The starting design is an 89-residue minibinder against a YybH family protein from Streptomyces. It lays its first strand alongside a target strand, with its helices covering the surface next to it.

Target sequence: MSEATGSAVTAVPSQDEENAAVEGVIRHHVLALNSADEEAIAADWAPSGILVDAFPPFVWEGDSPTRKWWRDLQAAIGSAGLTTVEFELGDWQRIYVAGDHAYAVAHAKADVFGPELAVEARGTWTFVLTRSGEQWKIVSWNWGGPPNTPVRR

Starting binder: SEEEDEEEILELIEELRRVIPPEFAPHMNSFRVRREGTEIEIQLTPAPDGVEVEASANQASGEAELLRLIVRMFRAFFAGYPEYRARRR

Modelled complex:
Amino acid sequence: MSEATGSAVTAVPSQDEENAAVEGVIRHHVLALNSADEEAIAADWAPSGILVDAFPPFVWEGDSPTRKWWRDLQAAIGSAGLTTVEFELGDWQRIYVAGDHAYAVAHAKADVFGPELAVEARGTWTFVLTRSGEQWKIVSWNWGGPPNTPVRR
Amino acid sequence: SEEEDEEEILELIEELRRVIPPEFAPHMNSFRVRREGTEIEIQLTPAPDGVEVEASANQASGEAELLRLIVRMFRAFFAGYPEYRARRR
């Protein structure tokens, strides 16, 4: 089912099948985030990992880092007069799978709403995943700006 | 008056530079904030002393008011930043 150019590796599902599996986990994670379902959000992650985002403490790491991150996010946006965060994946820039490890990079949009303000931000969302058994799990993600931000022409 | 609004806008931009942590710009370099018909696009650029802030409104009406709300939003959003910095020593 798979072919490795140059080096022999144990047989694995095709690259397209692996990419689809990784993409599926990430899309489920975005659905979990948009559902504000803290348990589903955590379930997409390995038991421990590293989460990086745009507000203090900027890094959440250790066991179930999404749980503190989610609560910190809700407190931060709530203090700012905002109530809802919605995420949307855009174009994939990269999905790369090698054995039990994967990297994925996508353009993404975050919309944050409140009774007075609406905020729209675009970014680059990077995911690192590992597979244990047959399940891909997130071990890290980072929200960042794109390396080459579009400029007006 | 327009002169008073322009001075206030410049002061609000400078306040944004003070409120926004330098760590924010790598994560978020451009975003738009909207209230009713007024929209402000904010662009952040790394600078030696923190971030440079550019703000561009779609209309002059409501610009100062929306900037005041944006400053308040960021003050609240980054309220934990001074504590975070103190722990890094």

Binder Arg32 and Arg34 form backbone hydrogen bonds with target Glu120 and Ala118. Around this pairing, binder Met28, Phe31, Val33, Leu69 and Met73 cover a nonpolar ridge of target Leu117, Val119 and Ala121. Binder Phe77, Phe78, Tyr81 and Tyr84 gather around the target loop running from Phe55 to Phe58. All structures and binding effects here are computed, and only experiments could confirm them.

## Round 1: positions 23, 28 and 34

The binder swaps are glutamate 23 to methionine, methionine 28 to glutamate and arginine 34 to valine. Predicted verdict: an impaired binder.

Binder Met28 rests against target Ala121 and Trp143, whereas glutamate only grazes target Pro146 and Pro150. A charge probably suits that nonpolar spot poorly. The other swapped positions keep their contacts, but binder Pro26 loses its hydrogen bond to target Gly145, and binder His27 comes off target Asp53 and Ala54.

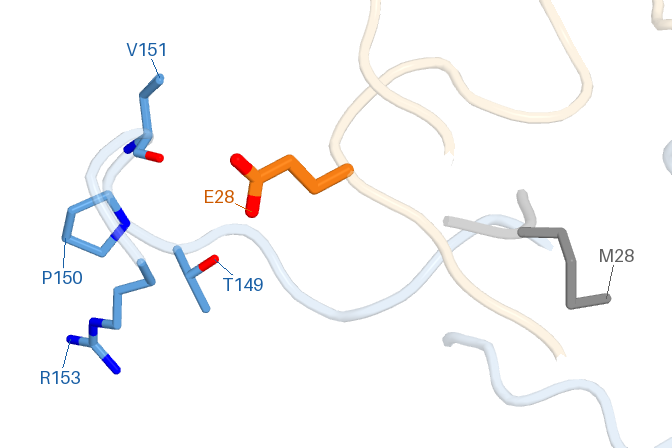
Methionine 28 to glutamate near target Thr149, Pro150 and Val151, with the old binder overlaid on the new pose (old side chain gray, new orange, target blue). Here and below, any dashes link polar atoms that lie close in one sampled model; the text goes by what most predictions agree on, which may be fewer bonds.

## Round 2: positions 28, 35 and 77

Given methionine 28 to isoleucine, arginine 35 to valine and phenylalanine 77 to isoleucine, expect much weaker binding than the starting design's.

The variant has no reliable placement, so only the old contacts offer clues. Binder Phe77 spans target Phe55, Ala76 and Ile77, and a shorter, branched side chain may not reach as far. The other swaps also sacrifice length.

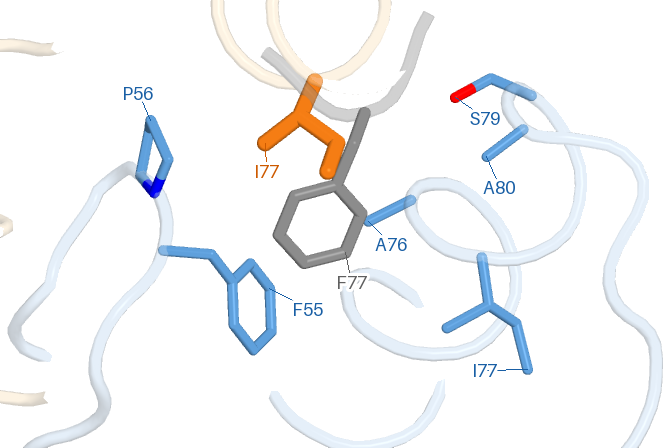
Phenylalanine 77 to isoleucine beside target Phe55, Ala76, Ile77 and Ala80.

## Round 3: positions 33, 80 and 84

Here's the takeaway for valine 33 to arginine, glycine 80 to glutamate and tyrosine 84 to phenylalanine: predicted binding deteriorates sharply from the start.

No convincing complex emerges. Binder Val33 normally sits on target Leu117 and Val119, where burying a long, charged arginine would plausibly be costly, though the accompanying swaps could contribute.

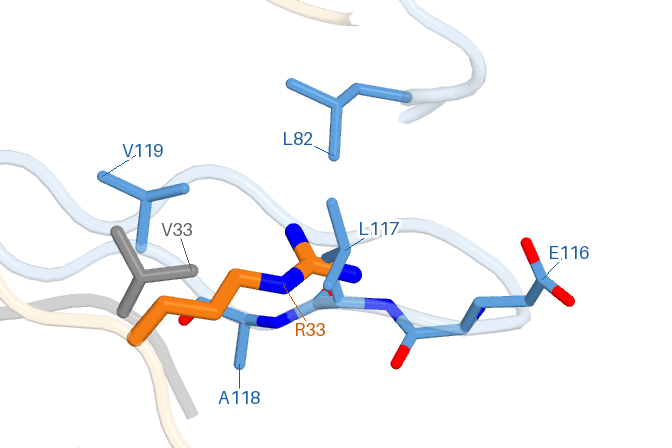
Valine 33 to arginine, overlaid on the earlier pose, near target Leu82, Leu117 and Val119.

## Round 4: positions 35, 77 and 78

The variant with arginine 35 to glutamate and both phenylalanines 77 and 78 to tyrosine shows far poorer modelled binding than the start.

Its position is uncertain. Both original rings touch target Phe55 in nonpolar surroundings, where added hydroxyls might lack hydrogen-bond partners. Binder Glu35 could also be repelled by target Glu116.

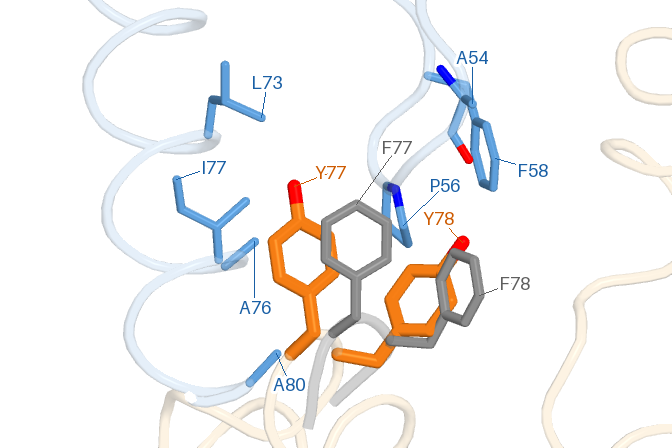
Phenylalanines 77 and 78 to tyrosine, overlaid on the earlier pose, near target Pro56, Phe58, Ala76 and Ile77.

## Round 5: positions 23 and 73

Next come glutamate 23 to alanine and methionine 73 to isoleucine. The computed verdict is a badly impaired binder, so the starting design stays.

Binder Met73 fits among target Leu82, Leu117 and Val119, perhaps needing a flexibility that isoleucine lacks. Alanine also removes most of the side chain that meets target Phe58. Without a dependable new structure, both explanations are tentative.

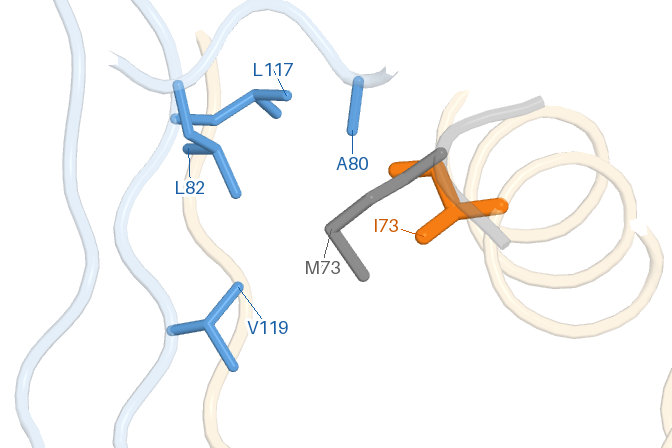
Methionine 73 to isoleucine among target Ala80, Leu82, Leu117 and Val119.

## Round 6: positions 26, 31 and 84

With proline 26 to alanine, phenylalanine 31 to leucine and tyrosine 84 to alanine, binding is expected to improve. All three carry forward into the best design so far.

Binder Leu31 covers target Ala121 as the ring did, and may fit more comfortably. However, binder Ala26 loses the backbone hydrogen bond to target Gly145, and binder Ala84 gives up target Pro56, Pro57 and Phe58. The contacts alone don't explain the gain.

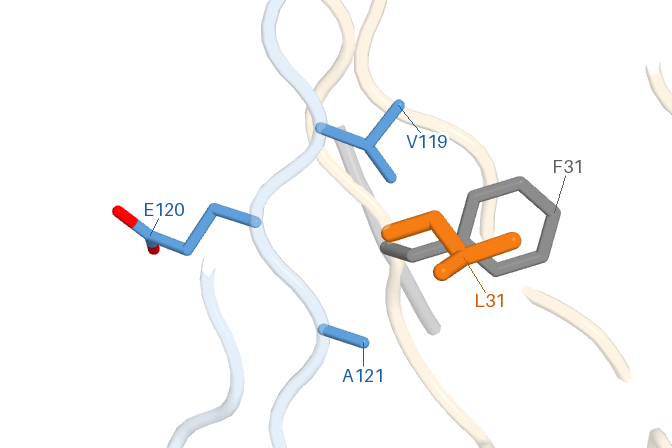
Phenylalanine 31 to leucine beside target Val119, Glu120 and Ala121.

## Round 7: positions 31, 35 and 77

For leucine 31 to arginine, arginine 35 to tyrosine and phenylalanine 77 to glutamate, the takeaway is a steep drop in predicted binding against the round 6 design.

The binder finds no clear seat. Charges replace both the leucine on target Ala121 and the ring on target Phe55, Ala76, Ile77 and Ala80, probably spoiling hydrophobic packing in each area.

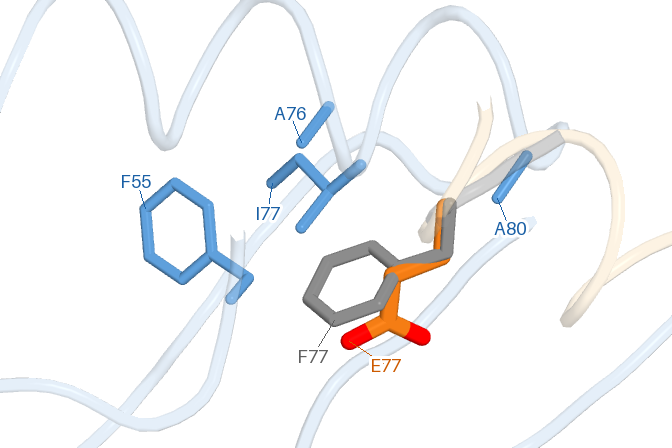
Phenylalanine 77 to glutamate, overlaid on the earlier pose, near target Phe55, Ala76, Ile77 and Ala80.

## Round 8: positions 35 and 73

Combining arginine 35 to glutamate with methionine 73 to phenylalanine gives far poorer computed binding than the best design so far.

Both original residues lean on target Leu117, and the new arrangement is unresolved. Glutamate offers less hydrocarbon than arginine's long stem, while a rigid ring may adapt less readily than methionine.

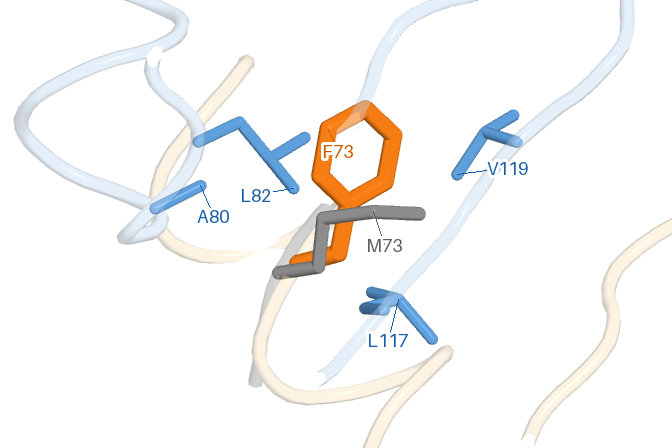
Methionine 73 to phenylalanine near target Leu82, Leu117 and Val119.

## Round 9: positions 73 and 80

This round pairs methionine 73 to tryptophan with glycine 80 to valine. Predicted verdict: a severely impaired binder.

Binder Trp73 keeps target Leu82 and Val119 but trades Leu117 for Ala80, while binder Val80 merely brushes target Ser79. Binder Phe77 and Tyr81 lose target Ile77 and Phe58 respectively, suggesting that the added bulk disturbs neighboring packing.

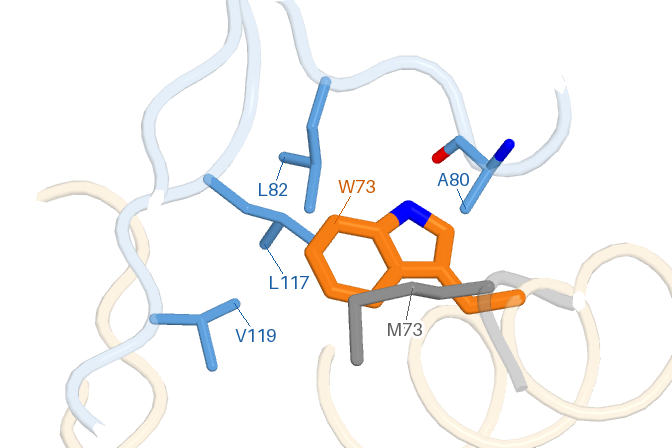
Methionine 73 to tryptophan among target Ala80, Leu82, Leu117 and Val119.

## Round 10: positions 32, 69 and 88

Given arginine 32 to lysine, leucine 69 to isoleucine and arginine 88 to methionine, expected binding is greatly diminished.

The complex cannot be placed reliably. Binder Arg32 forms a salt bridge with target Glu120, which the shorter lysine may not reproduce despite its charge. Isoleucine also reshapes the side chain facing target Leu117. Binder Arg88 only skims target Phe58, leaving little contact to lose.

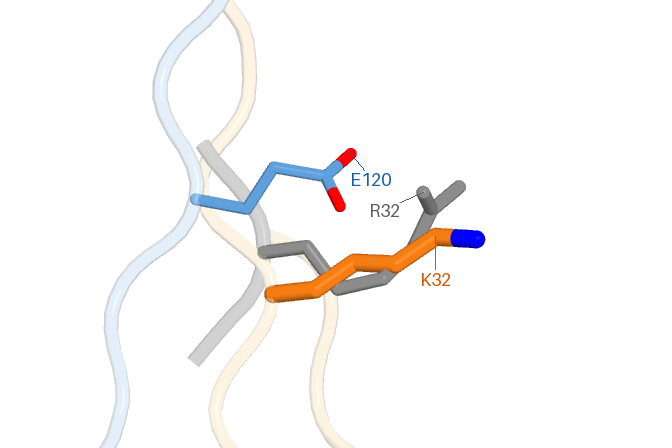
Arginine 32 to lysine, overlaid on the earlier pose, beside target Glu120.

## Round 11: positions 24 and 33

The upshot of phenylalanine 24 to tryptophan and valine 33 to isoleucine is that modelled binding deteriorates heavily.

Binder Phe24 lies against target Ala54, and binder Val33 against target Leu117 and Val119. Both replacements are hydrophobic but larger, so crowding is plausible, although there is no trustworthy pose to check.

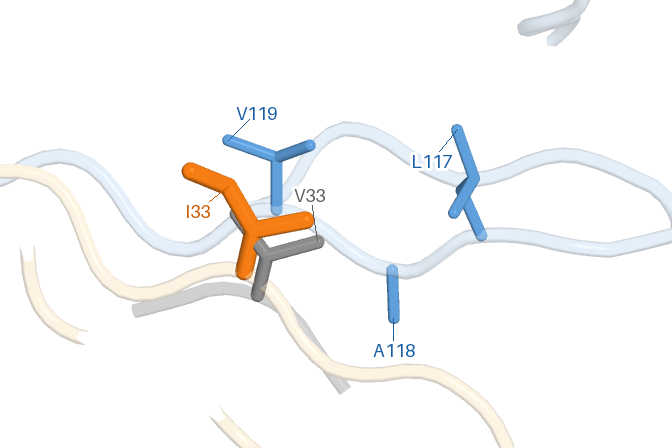
Valine 33 to isoleucine beside target Leu117, Ala118 and Val119.

## Round 12: positions 46, 69 and 73

The variant carrying proline 46 to tryptophan, leucine 69 to lysine and methionine 73 to asparagine shows much poorer predicted binding.

It settles into no definite position. Binder Leu69 and Met73 both shelter target Leu117, a job that charged or polar groups probably do badly. Binder Pro46 has no lasting target contact, though replacing it could affect the fold.

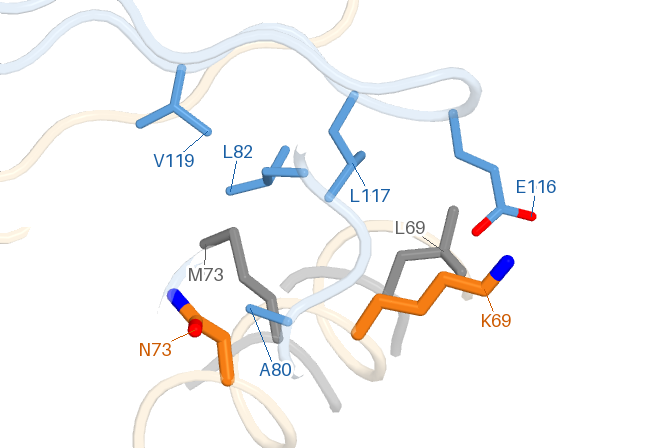
Methionine 73 to asparagine and leucine 69 to lysine, overlaid on the earlier pose, near target Leu82, Glu116, Leu117 and Val119.

## Round 13: positions 32 and 46

Here the swaps are arginine 32 to methionine and proline 46 to tryptophan. Computed verdict: a much weaker binder.

The pose shifts. Binder position 32 loses both its salt bridge and its backbone hydrogen bond to target Glu120, ending up loosely beside target Asn142 and Gly144. Binder His27 and Met28 also let go of target Trp143. The arginine may help hold the strands in register, but binder Trp46, still off the interface, could act indirectly.

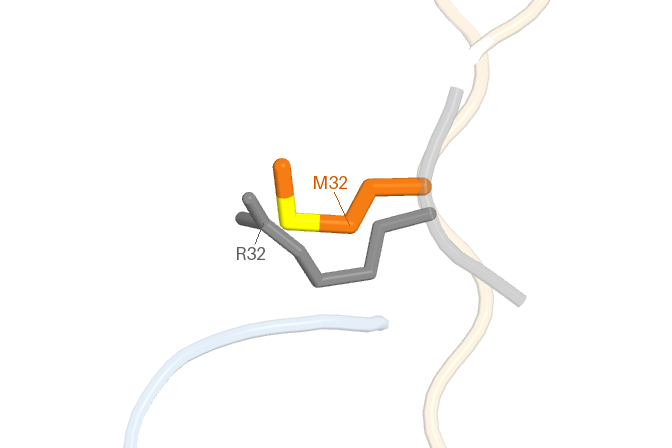
Arginine 32 to methionine, with the old binder overlaid on the new pose and no target residue near enough to draw.

## Round 14: positions 24 and 29

With phenylalanine 24 to tyrosine and asparagine 29 to glutamine, expect binding far below that of the round 6 design.

Binder Tyr24 stays on target Ala54, while binder Gln29 exchanges packing against target Pro146 for a backbone hydrogen bond with target Arg122. Binder Met73 slips from target Leu117 toward Ala80, and binder Glu23 and His27 lose target Phe58 and Asp53. The new bond apparently cannot repay the lost packing.

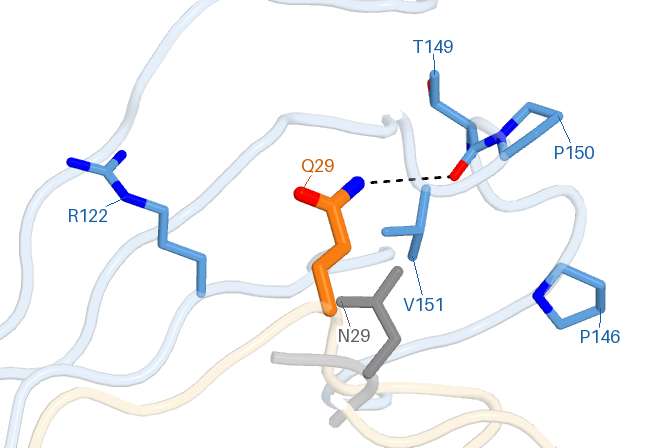
Asparagine 29 to glutamine near target Arg122, Pro146 and Pro150.

## Round 15: positions 35 and 84

Here's the takeaway for arginine 35 to histidine and alanine 84 to tyrosine: predicted binding improves. Both join the best design so far.

Where arginine leaned on target Leu117, binder His35 hydrogen-bonds to the backbone of target Glu116. The restored binder Tyr84 meets target Pro56, a commonly favorable pairing of an aromatic ring with proline. Binder Asn29 also gains a hydrogen bond to target Asn148. Either swap, or both, could be responsible.

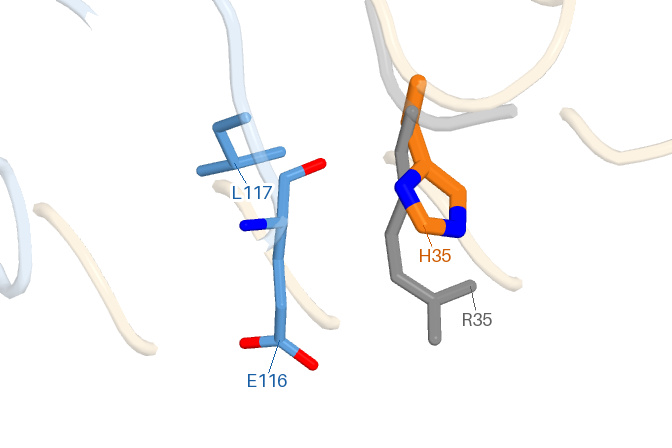
Arginine 35 to histidine beside target Glu116 and Leu117.

## Round 16: positions 43 and 73

The variant with glutamine 43 to glutamate and methionine 73 to phenylalanine shows poorer modelled binding than the round 15 design.

Binder position 43 has no persistent contact either way. Binder Phe73 keeps target Leu117 and gains Ala80 and Leu82, but drops Val119. Binder Phe77 loses target Ala80, hinting that the rings compete for space, and binder Tyr84 leaves target Pro56.

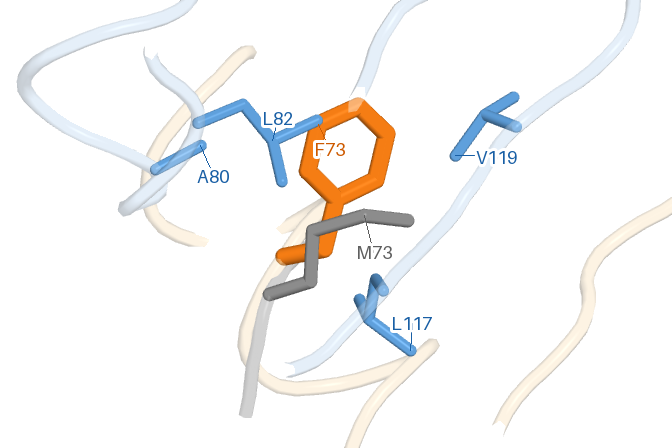
Methionine 73 to phenylalanine among target Ala80, Leu82, Leu117 and Val119.

## Round 17: positions 77 and 81

Given phenylalanine 77 to glycine and tyrosine 81 to lysine, binding is expected to fall sharply.

Binder Phe77 covers target Ala76 and Ala80, whereas glycine hardly reaches the surface and may also loosen the helix. Binder Lys81 still lies against target Pro56, but binder Tyr84 no longer does. Lost aromatic packing is a likely cause.

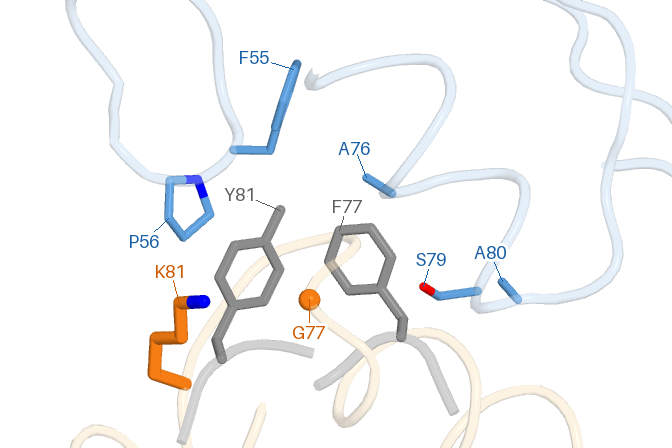
Phenylalanine 77 to glycine and tyrosine 81 to lysine near target Phe55, Pro56, Ala76 and Ala80.

## The design and its lessons

The best design overall comes from round 15 and is predicted to bind far better than the start. Its net swaps are proline 26 to alanine, phenylalanine 31 to leucine and arginine 35 to histidine.

Final binder: SEEEDEEEILELIEELRRVIPPEFAAHMNSLRVRHEGTEIEIQLTPAPDGVEVEASANQASGEAELLRLIVRMFRAFFAGYPEYRARRR

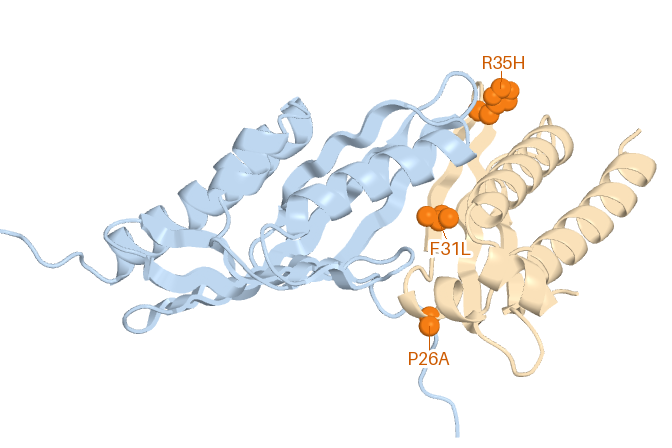
The whole final complex, with the target pale blue, the binder pale orange and side chains that differ from the start as orange spheres.

The predictions favor a binder that pairs its backbone with target Ala118 and Glu120 and covers the adjoining ridge with moderately sized hydrophobic side chains. That means binder Met28 and Leu31 on target Ala121, and binder Val33, Leu69 and Met73 around target Leu117 and Val119. They also favor aromatic rings, with binder Phe77 on the target helix and binder Tyr81 and Tyr84 on target Pro56.

The favored polar links run from binder Arg32 to target Glu120, from binder His35 and Arg72 to target Glu116, and from binder His27 and Asn29 to the target loop spanning Gly145 to Asn148.

The predictions argue against charges at binder positions 28, 31, 33, 69 and 77, and against extra bulk at 24 and 33. Every variant replacing binder Arg32, Met73 or Phe77 also fares worse. Those swaps always come with others, so treat these as working rules for each position.